Reading a nanobody interface on a hotdog domain

A tryptophan on one of the target's strands offers its broad indole ring to a binder, with a glutamate, a proline and an isoleucine close by in the sequence. The target is an A-factor biosynthesis hotdog domain-containing protein from Morganellaceae, and the binder is a nanobody of 118 residues. Nothing here is measured; every structure and outcome is a computed prediction.

Target sequence: METQFLAICLPLSIEPRREMATGVALLSSWQGHQNHSTISLLIEALNQFAVRYVSSQFSAKMQQRFLPVMIEHFSCKVASCSNKMIVEGGLEPVYNTFRVNCRVYSGESREEIVAQASIIVSEVELPTTPFAEISIENSAISLWEVWPISNHCYGFHLNSGHYLFQEHFPGQPVCPGSLLIDLVFSLCKRNESKTDIIKLHKVKFLKAVRPDHNYTVSLKTNSEGMLGNFFICDENGERHTNGRFSFLQALP

Starting nanobody: EVQLVESGGRLVRTGGSLRLSCAASGSLFDFTYIGWFRQAPGKEREVVALIVIGIDHLWHADFVKGRFTISRDNAKNTVYLQMNSLKPEDTAVYYCAAEDRLTGEVYWGQGTQVTVSS

The two are predicted to dock like this:
């Protein structure tokens, strides 16, 4: 059943003879879009694009699903991002994974490139929840609780009662990697009006980040705050996600 | 608009105990978290212990683990810090702080001095 969250990237048009796919990122498809940055929702659209392209060409093994496991690189012109964008991409099998290379355009004319990315998709087995959790549906429930630990480290906890986890995924709740990046960006305290380009490098989704567990997110930035690393760890100190980011100001 | 009022800071001997209180002017359920920070002379302010309200999670910094215990009384909109086995390095101004759940604004109390001697 198609959900509103999984409609952030609309169904793809596959062109086998040209070895490409086309999709539409429609960020407002998800009712929660107003609570998250446009950049993180674009990343979600690209993740959905990549998974759908791979799923259209290959079948996952029983009890596994295709998920993004790495963003090799991502680059975006922040001011060019909009609610509706066109995504084009190619698919390349790489050993036991799939690389999807994407370009994003601001409109159907494709006159302006907004972003580009390379996303690695792999088969992943997710822990199952034994049976339906009794959730209290409440529109006021935040997706997460966040608290300070130090100047560069925060604790966070995802609320299993949040409606996202009925969509992503039933019986196998997991936080989308795009929203973990949204959390990281929200903690960077940057002036968004002075950030022209956002880049990501080697964002690895090593283990699922699940609701009802406590995690930490640590940030390490250079003295100028332009470049940084982040690490998301569980309560045992094991890494679940890490990556590099940069915020750039374009030259006149 | 939200006021946090600390009390209970005083001079105590090494190994002694002390209980700090923080009374909030509104409901504790209006916060993402509420708890205690401290600042010693010449040092940066640091987190001591917090209650993450929405998940009822008590978090304590490693340097106070086993010695300090945070708790709350929801009916009185008050948070407590029980401080046991006090050391001279616990000497600091202790601040109550809370984050507004809707706006993200952090409210600070005026602080209460804790001094641990000899």
């Amino acid at each position: 059943m198609e959900t509103q969250f999984l409609a952030i990237c609309l169904p793809l048009s596959i062109e086998p003879r040209r070895e490409m796919a086309t999709g539409v990122a429609l960020l407002s498809s998800w009712q929660g879009h107003q609570n998250h940055s446009t950049i993180s929702l674009l990343i979600e659209a690209l993740n959905q694009f990549a998974v759908r392209y791979v799923s259209s060409q290959f079948s996952a093994k029983m009890q596994q699903r295709f998920l993004p496991v790495m963003i090799e690189h991502f680059s975006c012109k922040v001011a060019s991002c909009s609610n509706k964008m066109i995504v084009e991409g190619g698919l390349e099998p790489v050993y036991n994974t799939f690389r999807v290379n994407c370009r994003v355009y601001s409109g159907e004319s494709r006159e302006e490139i907004v972003a580009q990315a390379s996303i690695i998709v792999s088969e992943v087995e997710l822990p199952t929840t034994p049976f339906a959790e009794i959730s209290i549906e409440n529109s006021a429930i935040s997706l997460w609780e966040v608290w300070p630990i130090s100047n560069h480290c925060y604790g966070f906890h995802l609320n299993s009662g949040h409606y996202l986890f009925q969509e992503h995924f039933p019986g196998q709740p997991v936080c989308p990697g795009s929203l973990l990046i949204d959390l990281v960006f929200s903690l960077c305290k940057r002036n968004e009006s002075k950030t022209d380009i956002i880049k990501l490098h080697k964002v690895k989704f090593l283990k699922a980040v699940r609701p009802d567990h406590n995690y930490t997110v640590s940030l390490k930035t250079n003295s100028e705050g332009m470049l940084g690393n982040f690490f998301i760890c569980d309560e045992n100190g094991e890494r679940h996600t890490n990556g590099r980011f940069s915020f750039l100001q374009a030259l006149p | 608009e939200v006021q946090l009022v600390e009390s209970g800071g005083r001079l105590v001997r090494t190994g002694g105990s002390l209980r700090l209180s923080c009374a909030a002017s509104g409901s504790l359920f209006d916060f993402t978290y509420i708890g205690w920070f401290r600042q010693a002379p010449g040092k940066e302010r640091e987190v001591v212990a917090l209650i993450v309200i929405g998940i009822d999670h008590l978090w304590h910094a490693d340097f106070v683990k086993g010695r300090f215990t945070i708790s709350r009384d929801n009916a009185k909109n008050t948070v407590y810090l029980q401080m046991n086995s006090l050391k001279p390095e616990d000497t600091a101004v202790y601040y109550c702080a809370a984050e507004d759940r809707l706006t993200g604004e952090v409210y600070w109390g005026q602080g209460t001095q804790v001094t641990v001697s000899s």

Numbering runs sequentially along each chain and follows no antibody scheme. In the starting model, the binder's Tyr33 in CDR1 and Leu50, Val52, Ile55 and His57 in CDR2 gather around target Trp147. Binder Val47 and Trp59 rest on target Ile149, and binder Glu44 forms a hydrogen bond with target Asn151. Each variant is made from the current lead, the best design so far, and compared with it.

Q: How would Thr32→Ile change the binder's engagement with the target?

A: It strengthens predicted engagement, and the variant becomes the current lead. This CDR1 position trades a hydroxyl for more hydrocarbon, yet both side chains only graze target Glu145 and Val146. The contacts do not explain the gain.

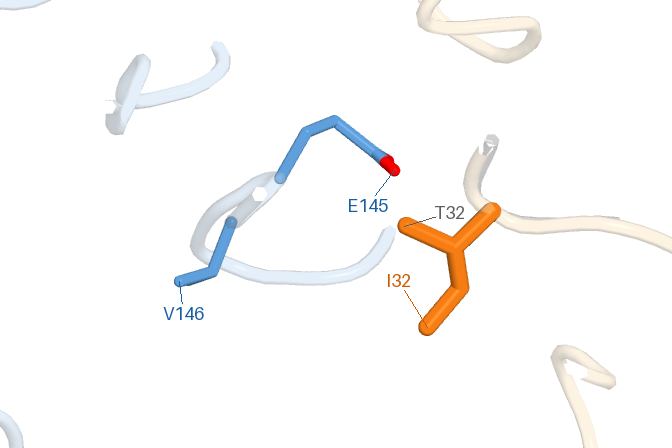
Thr32→Ile beside target Glu145 and Val146, with the old side chain in gray, the new one in orange and target residues in blue. Only one of the repeated predictions is pictured each time, with dashes for its possible hydrogen bonds; the text goes by what most predictions agree on, which may be fewer bonds.

Q: Tyr33→Gly: keep or toss, binding-wise?

A: Toss; predicted binding worsens sharply. The tyrosine ring lies against target Trp147 and Pro148, and glycine has no side chain to put there. The nanobody takes a different pose, with Gly33 just brushing target Pro11 and Leu12, which suggests that the ring helps hold the binder at its site.

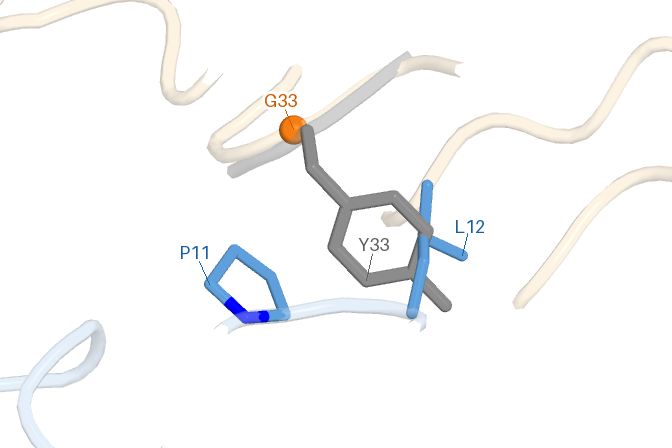
Tyr33→Gly near target Pro11 and Leu12, with the old binder laid onto the new pose.

Q: If Tyr33→Glu and His57→Tyr were made together, would binding suffer?

A: Yes, it is expected to suffer badly. In the current lead both binder residues contact target Trp147, and Tyr33 also meets Pro148, but the variant cannot be placed reliably. A carboxylate is probably a poor substitute for a ring on this nonpolar patch, although the larger side chain at position 57 may share the blame.

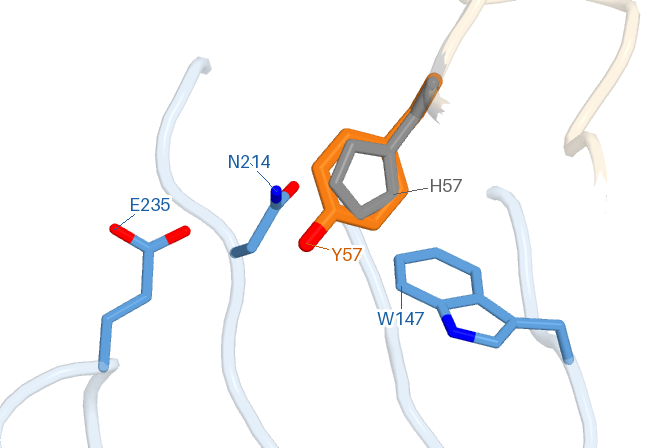
His57→Tyr near target Trp147, Asn214 and Glu235, with the variant laid onto the earlier pose.

Q: Is the variant with Val52→Ile and His57→Phe going to bind the target worse?

A: Yes, far worse in the prediction. Both original CDR2 residues lean on target Trp147, and no dependable pose remains after the swap. Isoleucine adds bulk, while phenylalanine gives up histidine's ability to form hydrogen bonds. Either could spoil the fit, and this pair does not separate them.

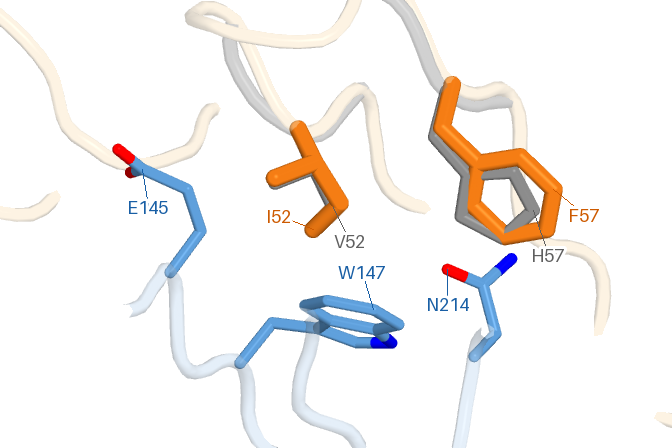
Val52→Ile and His57→Phe, overlaid on the earlier pose, with target Glu145, Trp147 and Asn214.

Q: Gain, loss or no change from Ile55→Tyr?

A: A large predicted loss. Binder Ile55, in CDR2, nestles against target Trp147 and His157, whereas the tyrosine variant has no clear placement. A long, rigid ring may not fit where a compact branched chain does.

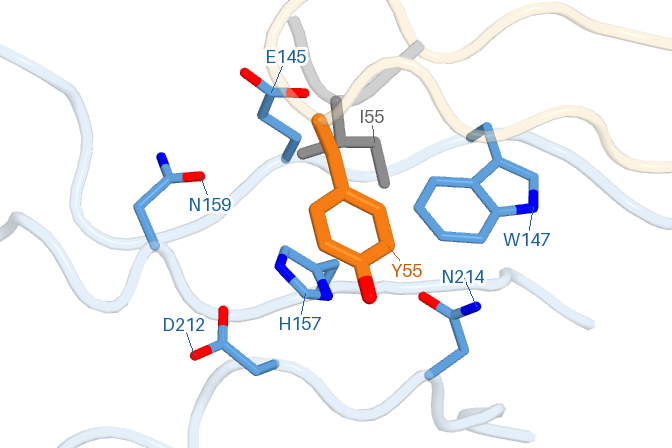
Ile55→Tyr among target Glu145, Trp147, His157, Asn159, Asp212 and Asn214.

Q: Arg101→Asn would impair recognition of the target. True?

A: True, modelled recognition is severely impaired. In the current lead, Arg101 in CDR3 forms a salt bridge with target Glu145. Asparagine is shorter and neutral, and with it the pose becomes uncertain, plausibly because that charge pair is gone.

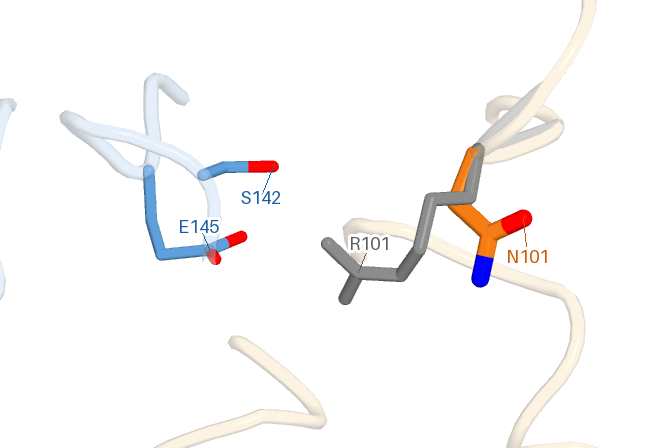
Arg101→Asn, overlaid on the earlier pose, beside target Ser142 and Glu145.

Q: How would Gly54→Ala together with Arg101→Leu change engagement?

A: The pair greatly weakens predicted engagement. Binder Gly54, in CDR2, only skims target Glu145, while Arg101 pairs with its charge; the variant finds no convincing pose. Leucine cannot make a salt bridge, so the result echoes the asparagine variant, though a cost from alanine cannot be excluded.

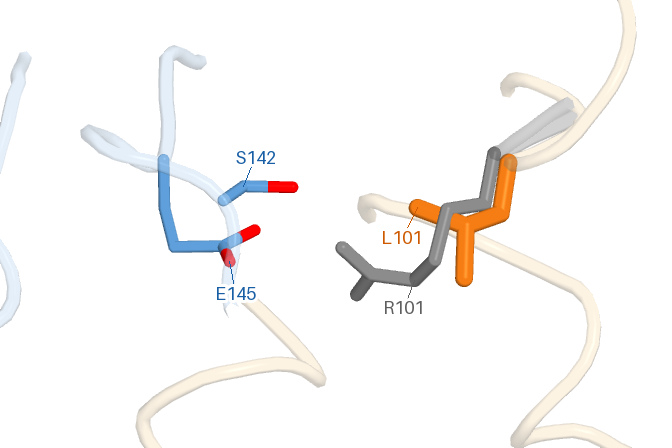
Arg101→Leu, set onto the earlier pose, with target Ser142 and Glu145.

Q: Ile55→Phe: keep or toss?

A: Toss; computed binding is much worse. Isoleucine's packing against target Trp147 and His157 again gives way to an unresolved placement. Phenylalanine lacks tyrosine's hydroxyl, so the trouble common to both is probably the size or shape of the ring.

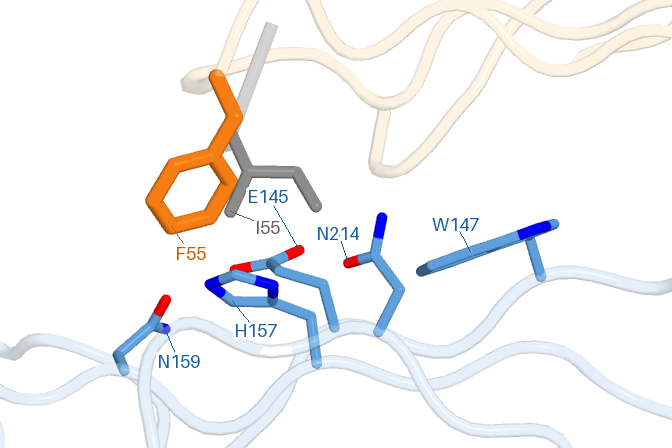
Ile55→Phe, laid onto the earlier pose, among target Glu145, Trp147, His157, Asn159 and Asn214.

Q: If Gly54→Arg and Leu102→Ala were made, would binding to the target suffer?

A: No, binding is predicted to improve, and both mutations join Ile32 in the current lead. Where glycine hardly reaches target Glu145, Arg54 lies against it, bringing a positive side chain to an acidic one, though the modelled contact is packing and not a salt bridge. Binder position 102, in CDR3, has no persistent target contact before or after. Arginine offers the more visible explanation, but neither mutation is tested alone.

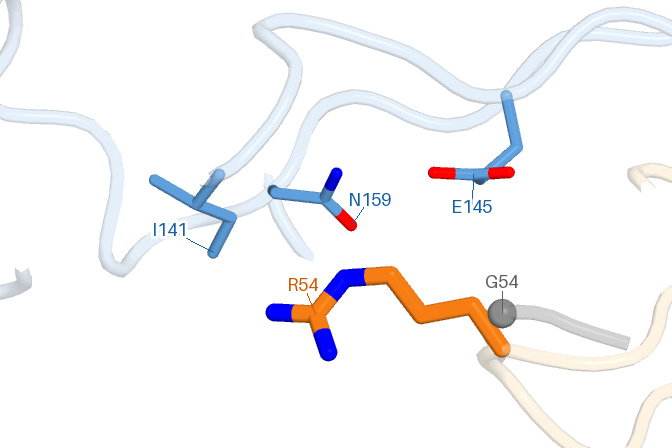
Gly54→Arg with target Ile141, Glu145 and Asn159.

Q: Is the Tyr33→Lys variant going to bind worse?

A: Yes, it is predicted to bind far worse. Without the ring against target Trp147 and Pro148, the binder has no trustworthy pose. Glycine, glutamate and lysine all appear in poor variants here, which points to the missing aromatic surface more than to any particular charge.

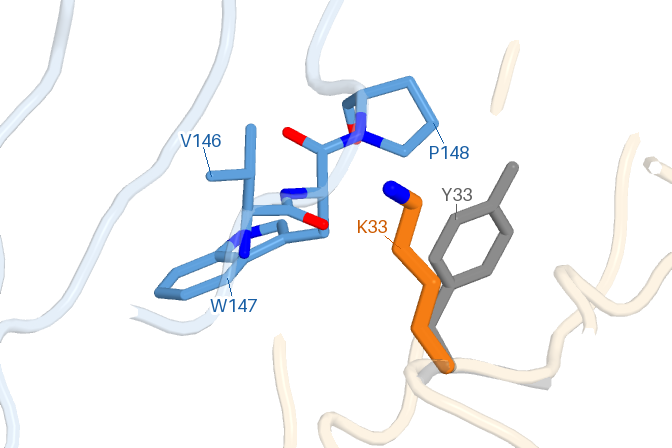
Tyr33→Lys, overlaid on the earlier pose, beside target Val146, Trp147 and Pro148.

Q: Gain, loss or no change from Leu50→Arg?

A: A steep loss in computed binding. Binder Leu50, in CDR2, shares target Trp147 and Pro148 with binder Tyr33, and the arginine variant cannot be positioned with confidence. A longer, charged side chain probably crowds this nonpolar contact and is costly to remove from water.

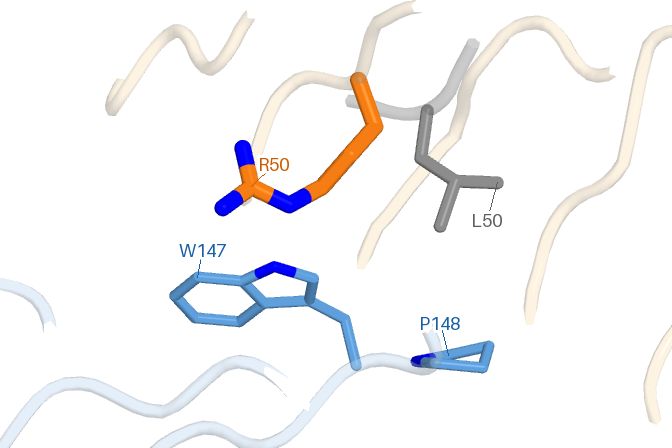
Leu50→Arg beside target Trp147 and Pro148.

Q: Tyr33→Trp would impair recognition of the target. True?

A: Not true; predicted recognition improves, and Trp33 is carried into the current lead. It contacts the same target residues as tyrosine, Trp147 and Pro148. The wider indole likely covers them more fully, consistent with the losses whenever this position gives up its ring. Compare binder position 55, where rings fare badly: two positions touching the same target residue can need different shapes.

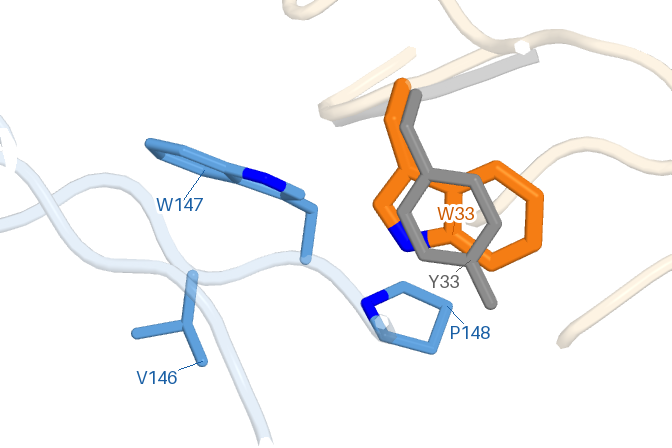
Tyr33→Trp with target Val146, Trp147 and Pro148.

Q: How would Arg101→His change the binder's engagement?

A: It weakens modelled engagement a great deal. The salt bridge to target Glu145 disappears, and histidine makes no lasting contact in its place. Binder Val47 also loses its packing with target Pro148, as does binder Arg54 with target Ile141. Histidine is short and mostly uncharged at neutral pH, so, like asparagine and leucine, it seems to lack the reach and charge this position needs.

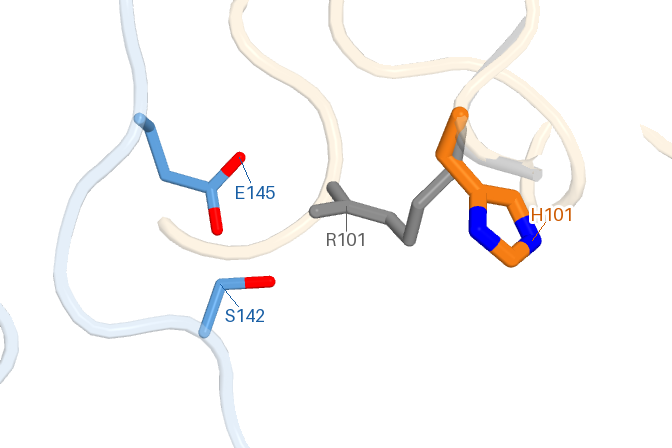
Arg101→His near target Ser142 and Glu145.

Q: Arg54→Glu with Trp59→Ser: keep or toss?

A: Toss; predicted binding worsens. Binder Arg54 contacts target Ile141 and Glu145 in the current lead, whereas Glu54 retains only Glu145, putting like charges together. Also in CDR2, Trp59 rests on target Ile149, while the small serine merely brushes target Trp147. Repulsion and lost packing are both plausible causes, and their shares are unknown.

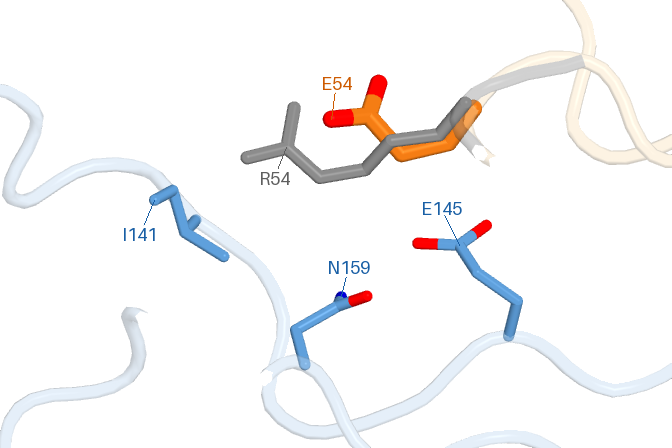
Arg54→Glu with target Ile141, Glu145 and Asn159.

The best design overall carries Thr32→Ile, Tyr33→Trp, Gly54→Arg and Leu102→Ala. It ranks far above the starting nanobody in predicted binding, and its interface is modelled with confidence.

Final nanobody: EVQLVESGGRLVRTGGSLRLSCAASGSLFDFIWIGWFRQAPGKEREVVALIVIRIDHLWHADFVKGRFTISRDNAKNTVYLQMNSLKPEDTAVYYCAAEDRATGEVYWGQGTQVTVSS

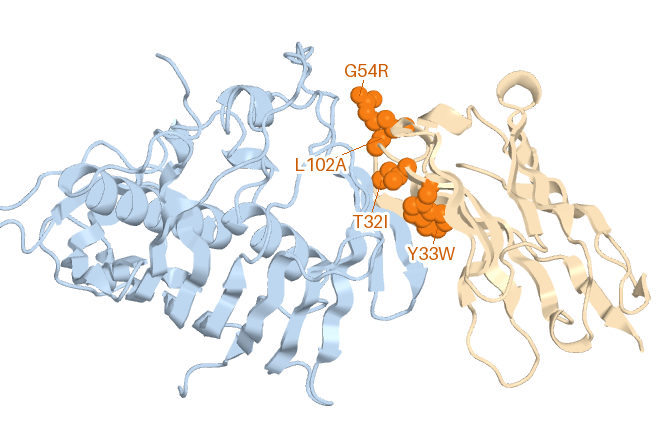
The whole final complex, with the target in pale blue, the binder in pale orange and the side chains that differ from the start as orange spheres.

The predictions favor a binder that wraps target Trp147 and Pro148 in well-fitted, largely nonpolar side chains. That means an aromatic ring at binder position 33, with tryptophan the best of those tried, leucine at 50, and a compact isoleucine at 55, which also meets target His157. Binder Val52 and His57 complete the cluster, the histidine forming a hydrogen bond with target Asn214 in the final model.

Beside this patch, the predictions favor arginine at binder position 101 for its salt bridge with target Glu145. Binder Arg54 against target Ile141 and Glu145 is favored in combination with Ala102, and Ile32 helps for reasons the contacts leave open. Binder Trp59 and framework Val47 cover target Ile149, and framework Glu44 bonds to target Asn151, although no variant isolates their contributions.

The changes to avoid, according to these models, are glycine or a charged residue at binder position 33, arginine at 50, an aromatic ring at 55, and a shorter, uncharged side chain at 101. The pairings of Ile52 with Phe57 and of Glu54 with Ser59 are also disfavored.